The target is an Rpn family recombination-promoting nuclease/putative transposase from Faecalibacillus, possibly a single domain of it.

Target sequence: MILTNNLTSDSACRTFFSNDIYFASFSNAILFDGKQVIHPERLVRYENDMSLIIDDTKSAEDKKRRRDIVVKTDVDGVCCLFSIEHQSTIDKNMVIRCGNYEMLEYLKQLKNKKLKRLVPQVIIVFYTGDKKWNTPLELNDYFDIPEELKEYVNDWKIKVVDVKEIDTSKIKDEQTRSHPRDV

Starting minibinder sequence: MRRSRRDREEALRELEELLEEMENADDPDDQLESFISMLQILRESDDEELVRDFDEWIEEVARRR

Here is the predicted structure of the unmutated complex.
């Protein structure tokens, strides 16, 4: 007997993007207007160590929510990490979760005494849910910040890509990489 | 945009066409386009059986490539 599964598209998205070819194609489409910046043959799977993530409200299964693929490759000769985090529902704390993932990764990198420079990480949140994403996209929207303190409070921004808003006709079109008037 | 929901038979046909296009395409960008289009259709159909079929199809295609 097959149970109803209201999160099955999460499985398909994770499986699809576990293929380096599709990971590269998506990343190029979203980040680089279809230009071939990420090359699938240069992607190396990166082991994402979750041991430093603290989330005491989650089961062991939920603690592996970064089971989505993290890859390492170079962009213009600079080593970078990329990940796609699938969301079928809105997580109101997504900015904080992504920031936590990034900081924990940088702390992990600091343990490597041979590493001369940190490796930056880019996280794309791939959202497939029904509602328009309606929670903050940057950390500063979680605060009331006194005016005299605004220049000292650090921000953190995330990239959320809503599947409804992807214009599939532009996946290959490099001329669309600069069109700031799209609403 | 809530003018109408897709019925199951129309959605299934469109999904099968997109899956065939994805399987036959050589260009990864065309394959991605088909994948995104299928997700858009699934969201509009709100049909758990179609979502399950989609998951199985994508798992098979991704493993072959």
């Amino acid at each position: 007997m097959i149970l109803t599964n209201n999160l099955t598209s999460d499985s398909a998205c994770r499986t699809f993007f576990s293929n380096d070819i599709y990971f590269a194609s998506f990343s190029n489409a979203i980040l680089f207007d279809g230009k071939q910046v990420i090359h699938p043959e240069r992607l190396v799977r990166y082991e994402n160590d979750m041991s430093l993530i603290i989330d005491d409200t989650k089961s062991a299964e939920d603690k592996k929510r970064r089971r989505d693929i993290v890859v390492k490759t170079d962009v213009d000769g600079v080593c970078c990490l990329f990940s796609i985090e699938h969301q079928s529902t809105i997580d109101k704390n997504m900015v904080i979760r992504c920031g936590n993932y990034e900081m924990l990764e940088y702390l992990k990198q600091l343990k490597n005494k041979k590493l001369k420079r940190l490796v930056p990480q880019v996280i794309i949140v791939f959202y497939t849910g029904d509602k328009k994403w309606n929670t903050p996209l940057e950390l500063n929207d979680y605060f009331d910040i006194p005016e005299e303190l605004k220049e000292y409070v650090n921000d953190w921004k995330i990239k959320v890509v809503d599947v409804k808003e992807i214009d599939t006709s532009k996946i290959k079109d490099e001329q669309t990489r600069s069109h700031p008037r799209d609403v | 945009m809530r003018r109408s929901r897709r019925d199951r038979e129309e959605a299934l046909r469109e999904l099968e066409e997109l899956l065939e296009e994805m399987e036959n395409a050589d260009d990864p960008d065309d394959q991605l386009e088909s994948f995104i289009s299928m997700l858009q259709i699934l969201r509009e159909s709100d049909d758990e059986e179609l979502v399950r079929d989609f998951d199985e199809w994508i798992e098979e295609v991704a493993r072959r490539r």

Every structure and every effect on binding described here comes from computation, not from experiment.

It seems from the model that Q31L, placed in the starting design (our first baseline), is very unfavorable to binding. Q31, in the binder's second helix, lies against target Y22 and hydrogen-bonds to it. Leucine could cover an aromatic ring but cannot supply that bond, which may be part of the problem. The model finds no reliable placement for this candidate, so there are no new contacts to inspect.

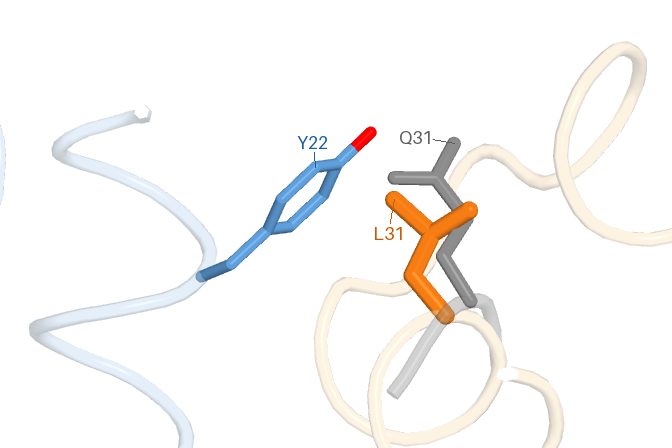
Q31L beside target Y22, with the old side chain in gray, the new one in orange and the target in blue. Each close-up shows one of several predicted models, with close polar atoms joined by dashes; the text goes by what most predictions agree on, which may be fewer bonds.

The short version for L39Y with E48D: likely worse binding. In the baseline, L39 of the second helix rests against target F126 and V163, while E48 of the third helix touches target T4. Tyrosine brings bulk and a hydroxyl to a hydrophobic spot, and aspartate shortens the reach of position 48. Either could be responsible, and the candidate's pose is too uncertain to tell us more.

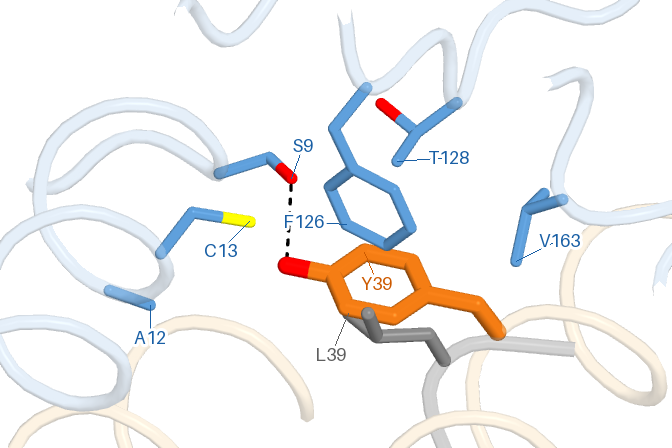
L39Y with nearby target residues, including C13, F126 and V163.

In silico, the D46Q variant's affinity improves over the baseline. D46, in the loop between the binder's second and third helices, has no consistent contact with the target. Glutamine there touches target D130 and hydrogen-bonds to it. A longer, neutral amide plausibly suits this acidic neighbor better than another negative charge does. Binder R43 also gains a salt bridge to target D162, and binder E48 reaches target N5. D46Q joins the baseline.

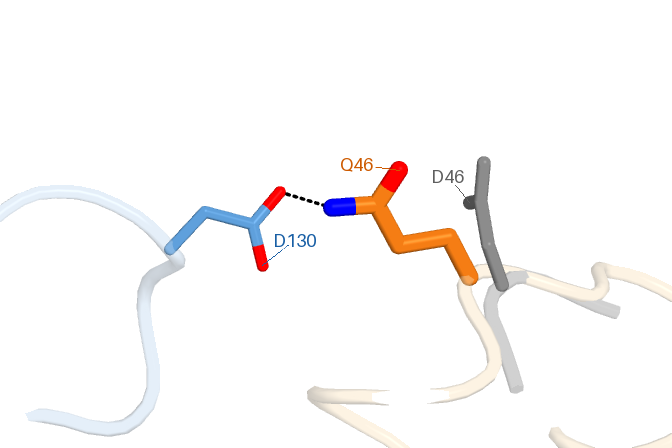
D46Q beside target D130.

Incorporating F35A and R65N is predicted to reduce affinity sharply. F35, in the second helix, sits against target C13, F16 and F17, whereas R65, at the binder's C-terminus, only grazes target N19 and Y22. Stripping an aromatic ring from a hydrophobic cluster is the more obvious suspect, but the mutations come together and the model cannot dock the candidate convincingly, so that remains a guess.

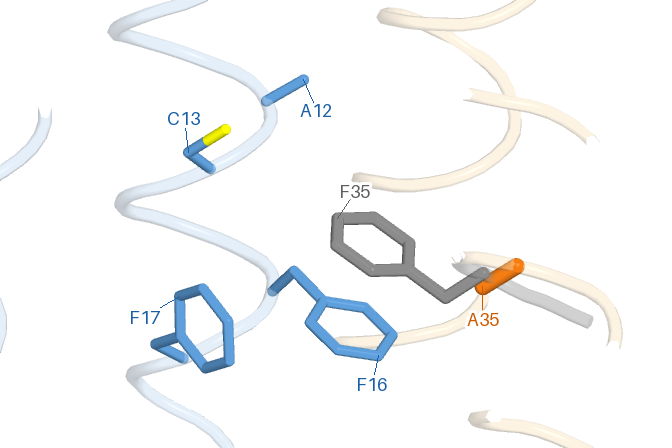
F35A with target A12, C13, F16 and F17.

The L39S variant, modelled in complex with the target, is seemingly a much weaker binder. In the current baseline, L39 contacts target C13, F126 and V163. Serine keeps only a faint touch on V163, and a new contact between binder M22 and target F16 does not compensate. Taken with the tyrosine candidate, where the evidence is less clean, this suggests that the site prefers a medium-sized nonpolar side chain.

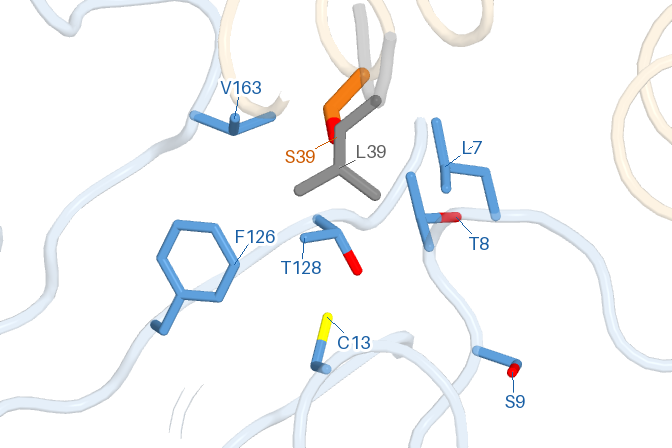
L39S with surrounding target residues, including C13, F126 and V163.

The Q31H variant should, by prediction, bind the target less tightly than the baseline. Like glutamine, histidine lies against target Y22 and hydrogen-bonds to it. Elsewhere, binder I58 gains target F16 and binder R65 gains Y22, while binder E48 loses target N5. These contacts do not readily explain the decline. Histidine costs less than leucine did, which fits a role for the hydrogen bond, but the bond alone is apparently not enough.

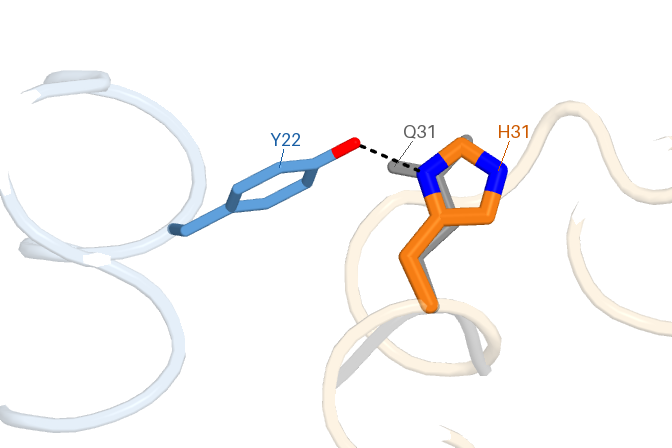
Q31H beside target Y22.

It seems that D29S, when modelled in the baseline, is strongly unfavorable to binding. D29, near the start of the second helix, hydrogen-bonds to target S25 and lies against target I171 and K172. Serine can also form hydrogen bonds, but it is shorter and lacks the negative charge that would complement the lysine. Reach, charge or both may matter, since no trustworthy pose emerges to separate them.

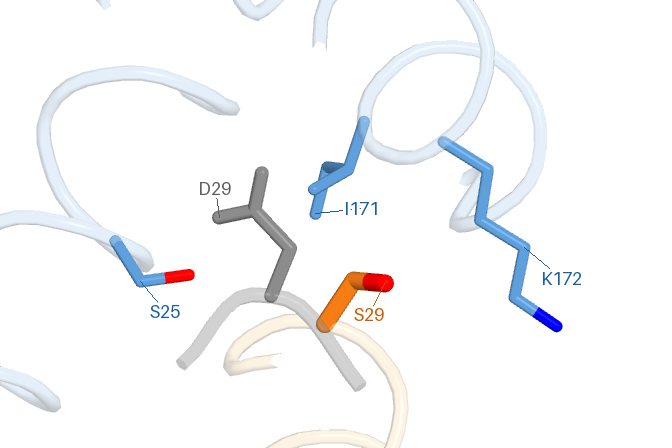
D29S with target S25, I171 and K172.

The short version for E33A with D55E: likely better binding. In the second helix, E33 rests against target T168, and alanine there merely brushes T168 and I171. In the third helix, D55 skims target S9, S11 and A12, whereas glutamate settles against L7 and A12. Binder L32 also gains target F17, and binder E48 loses target N5. Glutamate's extra methylene may improve the fit, and alanine favors helices, but neither mutation can be credited alone. Both enter the baseline.

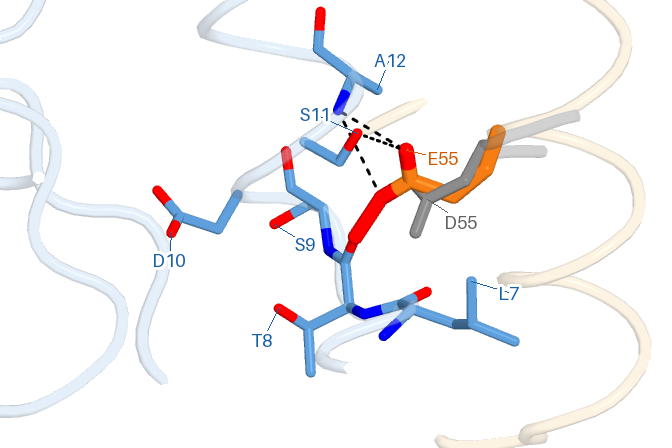
D55E with the target stretch from L7 to A12.

In silico, the E59L variant's affinity declines relative to the baseline. E59, in the third helix, has only a glancing contact with target T15. Leucine makes fuller contact with T15, but its binder neighbor I58 loses that same residue. The mutation may simply trade one contact for another while giving up a charge well suited to the solvent. A new hydrophobic contact is not automatically a gain.

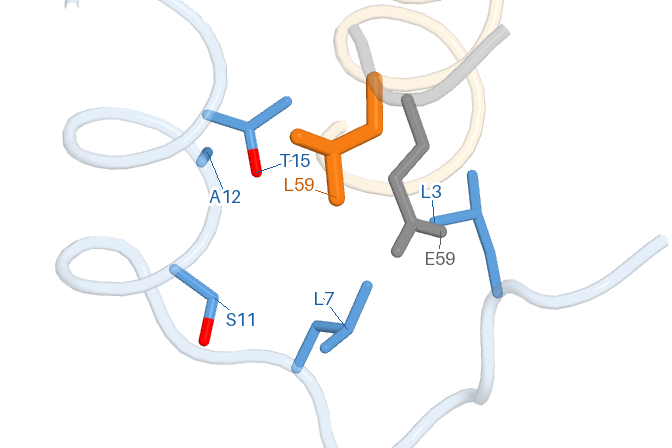
E59L with nearby target residues, including S11, A12 and T15.

Incorporating L32I is expected to reduce affinity greatly. L32, in the second helix, nestles among target F16, F17, S25, F26 and I171. Isoleucine keeps most of these but exchanges F17 for Y22. Binder D30 loses its salt bridge to target K172, and binder I36 trades target F126 for F26. Leucine and isoleucine are isomers, so shape is the likely issue: branching closer to the backbone may disturb how the helix seats.

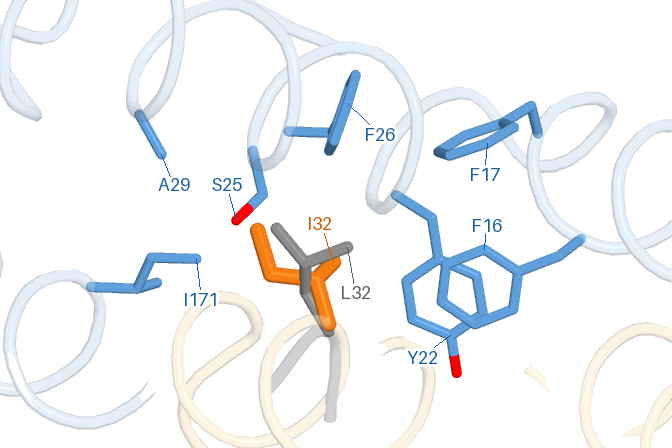
L32I among target residues including F16, F17, Y22, S25, F26 and I171.

The I58G variant, modelled with the target, is seemingly a far weaker binder. I58, in the third helix, covers target A12 and T15. With glycine the binder shifts its pose, and position 58 is left just within reach of target T4. Binder L39 loses target C13, binder F54 loses A12, and binder R65 loses its hydrogen bond to Y22. Glycine both removes a nonpolar side chain and tends to destabilize helices, and either effect could underlie the shift.

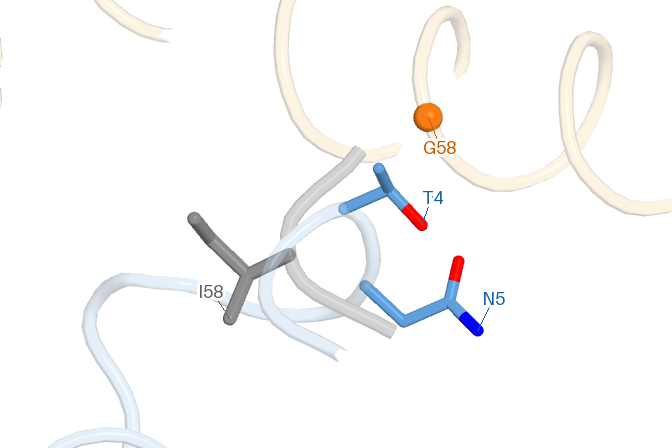
I58G near target T4 and N5, with the old binder laid onto the new pose.

The variant carrying Q46N and E55M should bind less tightly than the baseline, according to the model. Asparagine is shorter than glutamine, and the hydrogen bond from position 46 to target D130 gives way to a marginal contact. Methionine at 55 keeps target A12 but exchanges L7 for T8 and S9. Binder E59 and A62 gain contacts, while binder F54 and I58 lose target A12 and binder L39 loses C13. Lost reach and a rearranged third helix are both plausible causes.

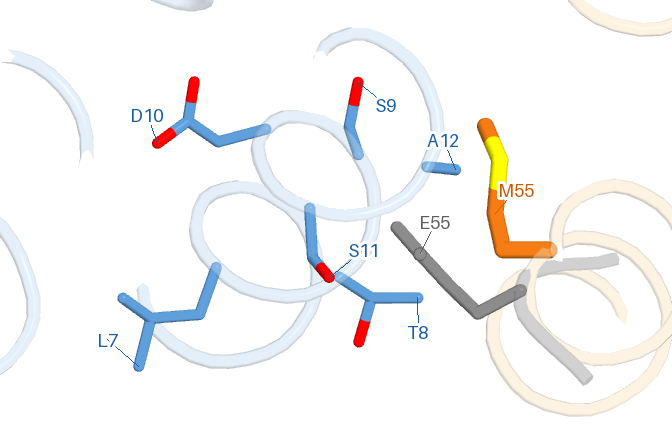
E55M with the target stretch from L7 to A12.

It seems that L32M with A33W, modelled in the baseline, is highly unfavorable to binding. Methionine keeps target F16, S25 and F26 but lets go of F17 and I171. Where alanine made only light contact, tryptophan spreads over target A29, I166, T168 and I171. The pose shifts, breaking the salt bridge from binder D30 to target K172 and the hydrogen bond from binder R65 to target Y22. The large ring may push the helix aside, or methionine may anchor it poorly.

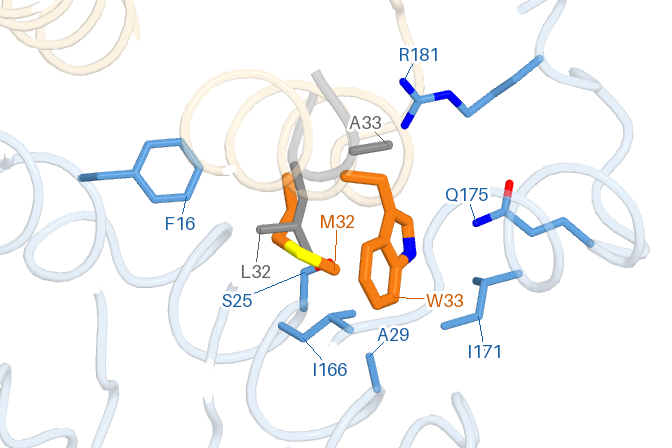
L32M and A33W with target residues including F16, S25, A29, I166 and I171.

The short version for L32F: likely much worse binding. An aromatic ring might look like a natural partner for target F16, F17 and F26, which surround binder L32, yet the model cannot settle on a bound arrangement. The pocket may have no room for a larger, rigid side chain, which would agree with the sensitivity to shape that isoleucine suggests.

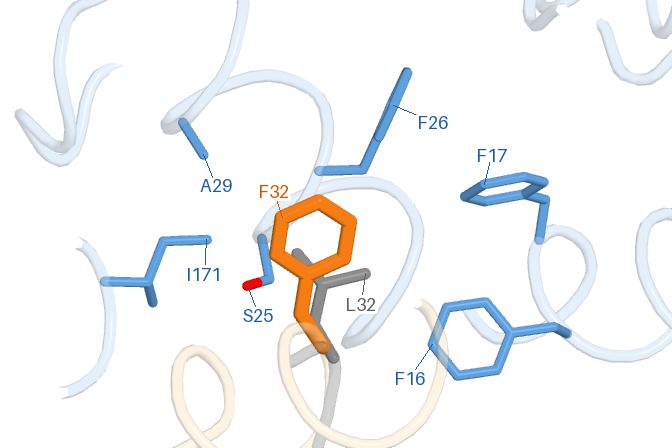
L32F among target F16, F17, S25, F26, A29 and I171.

In silico, the L32D variant's affinity falls far below the baseline's. Aspartate still touches target F16 and F26, and it hydrogen-bonds to S25 and the backbone of F26, but it loses F17 and I171. Other links go too: binder D30 to target K172, binder Q31 to Y22 and binder F35 to F17. The new bonds probably cannot repay the cost of burying a charge among aromatic rings. Position 32 appears to need both leucine's nonpolar character and its shape.

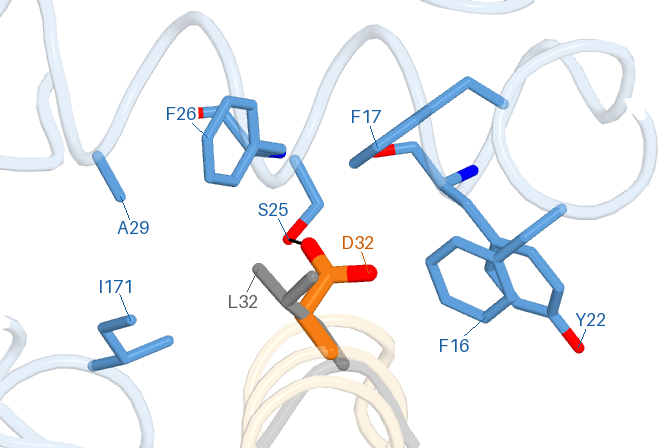
L32D among target residues including F16, F17, S25, F26 and I171.

Incorporating V61F is predicted to boost affinity. V61, late in the third helix, has no lasting contact with the target, whereas phenylalanine reaches target Y22. Binder P28 now meets Y22 as well. Enclosing that ring more fully may be what helps, even though binder L32 loses target F16 and binder Q46 loses its hydrogen bond to D130. V61F is carried forward.

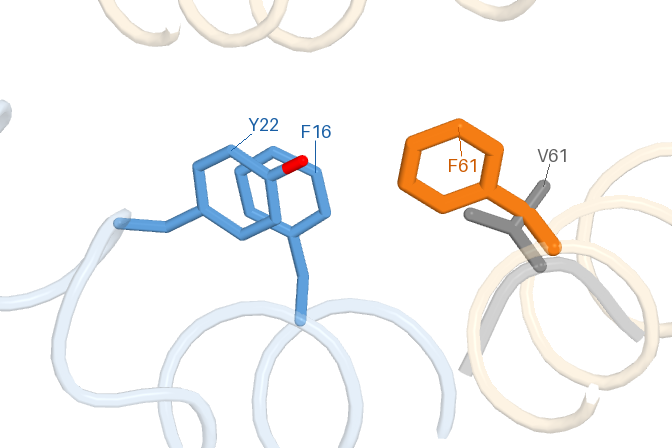
V61F with target F16 and Y22.

The best design overall combines E33A, D46Q, D55E and V61F. It has a confidently modelled interface and is predicted to bind far better than the starting design.

Final sequence: MRRSRRDREEALRELEELLEEMENADDPDDQLASFISMLQILRESQDEELVRDFEEWIEEFARRR

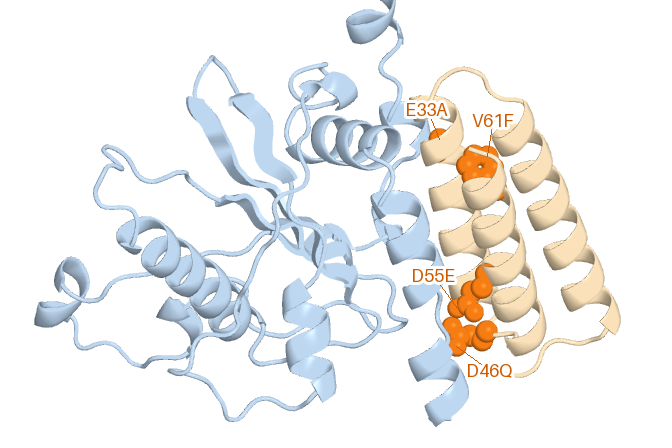
The final complex, with the target in pale blue, the binder in pale orange and the side chains that differ from the start as orange spheres.

For this target, the predictions favor a well-fitted hydrophobic face on the binder's second helix. Leucine is preferred at 32, against target F17, F26 and I171, and at 39, against C13, F126 and V163. F35 and I36 complete that face, although F35 is changed only alongside another mutation and I36 is never varied. On the third helix, the predictions favor keeping I58 over target A12 and adding an aromatic ring at 61 to meet Y22.

Around this core, they favor polar side chains with suitable reach: aspartate at 29 for target S25 and K172, glutamine at 31 for Y22, and glutamine at 46 beside D130. Binder D27 and D30 pair with target K172, binder R43 pairs with D162, and binder Q40 hydrogen-bonds to the backbone of V163 and I166, though none of these is tested by mutation. Alanine at 33 and glutamate at 55 are supported only as a pair, and neither keeps a firm contact in the final model.

The predictions argue against resizing, rebranching or charging the core side chains, against glycine at 58, and against swapping Q31 or E59 for leucine. The gains come from positions at the rim of the interface, with the core residues left as they are.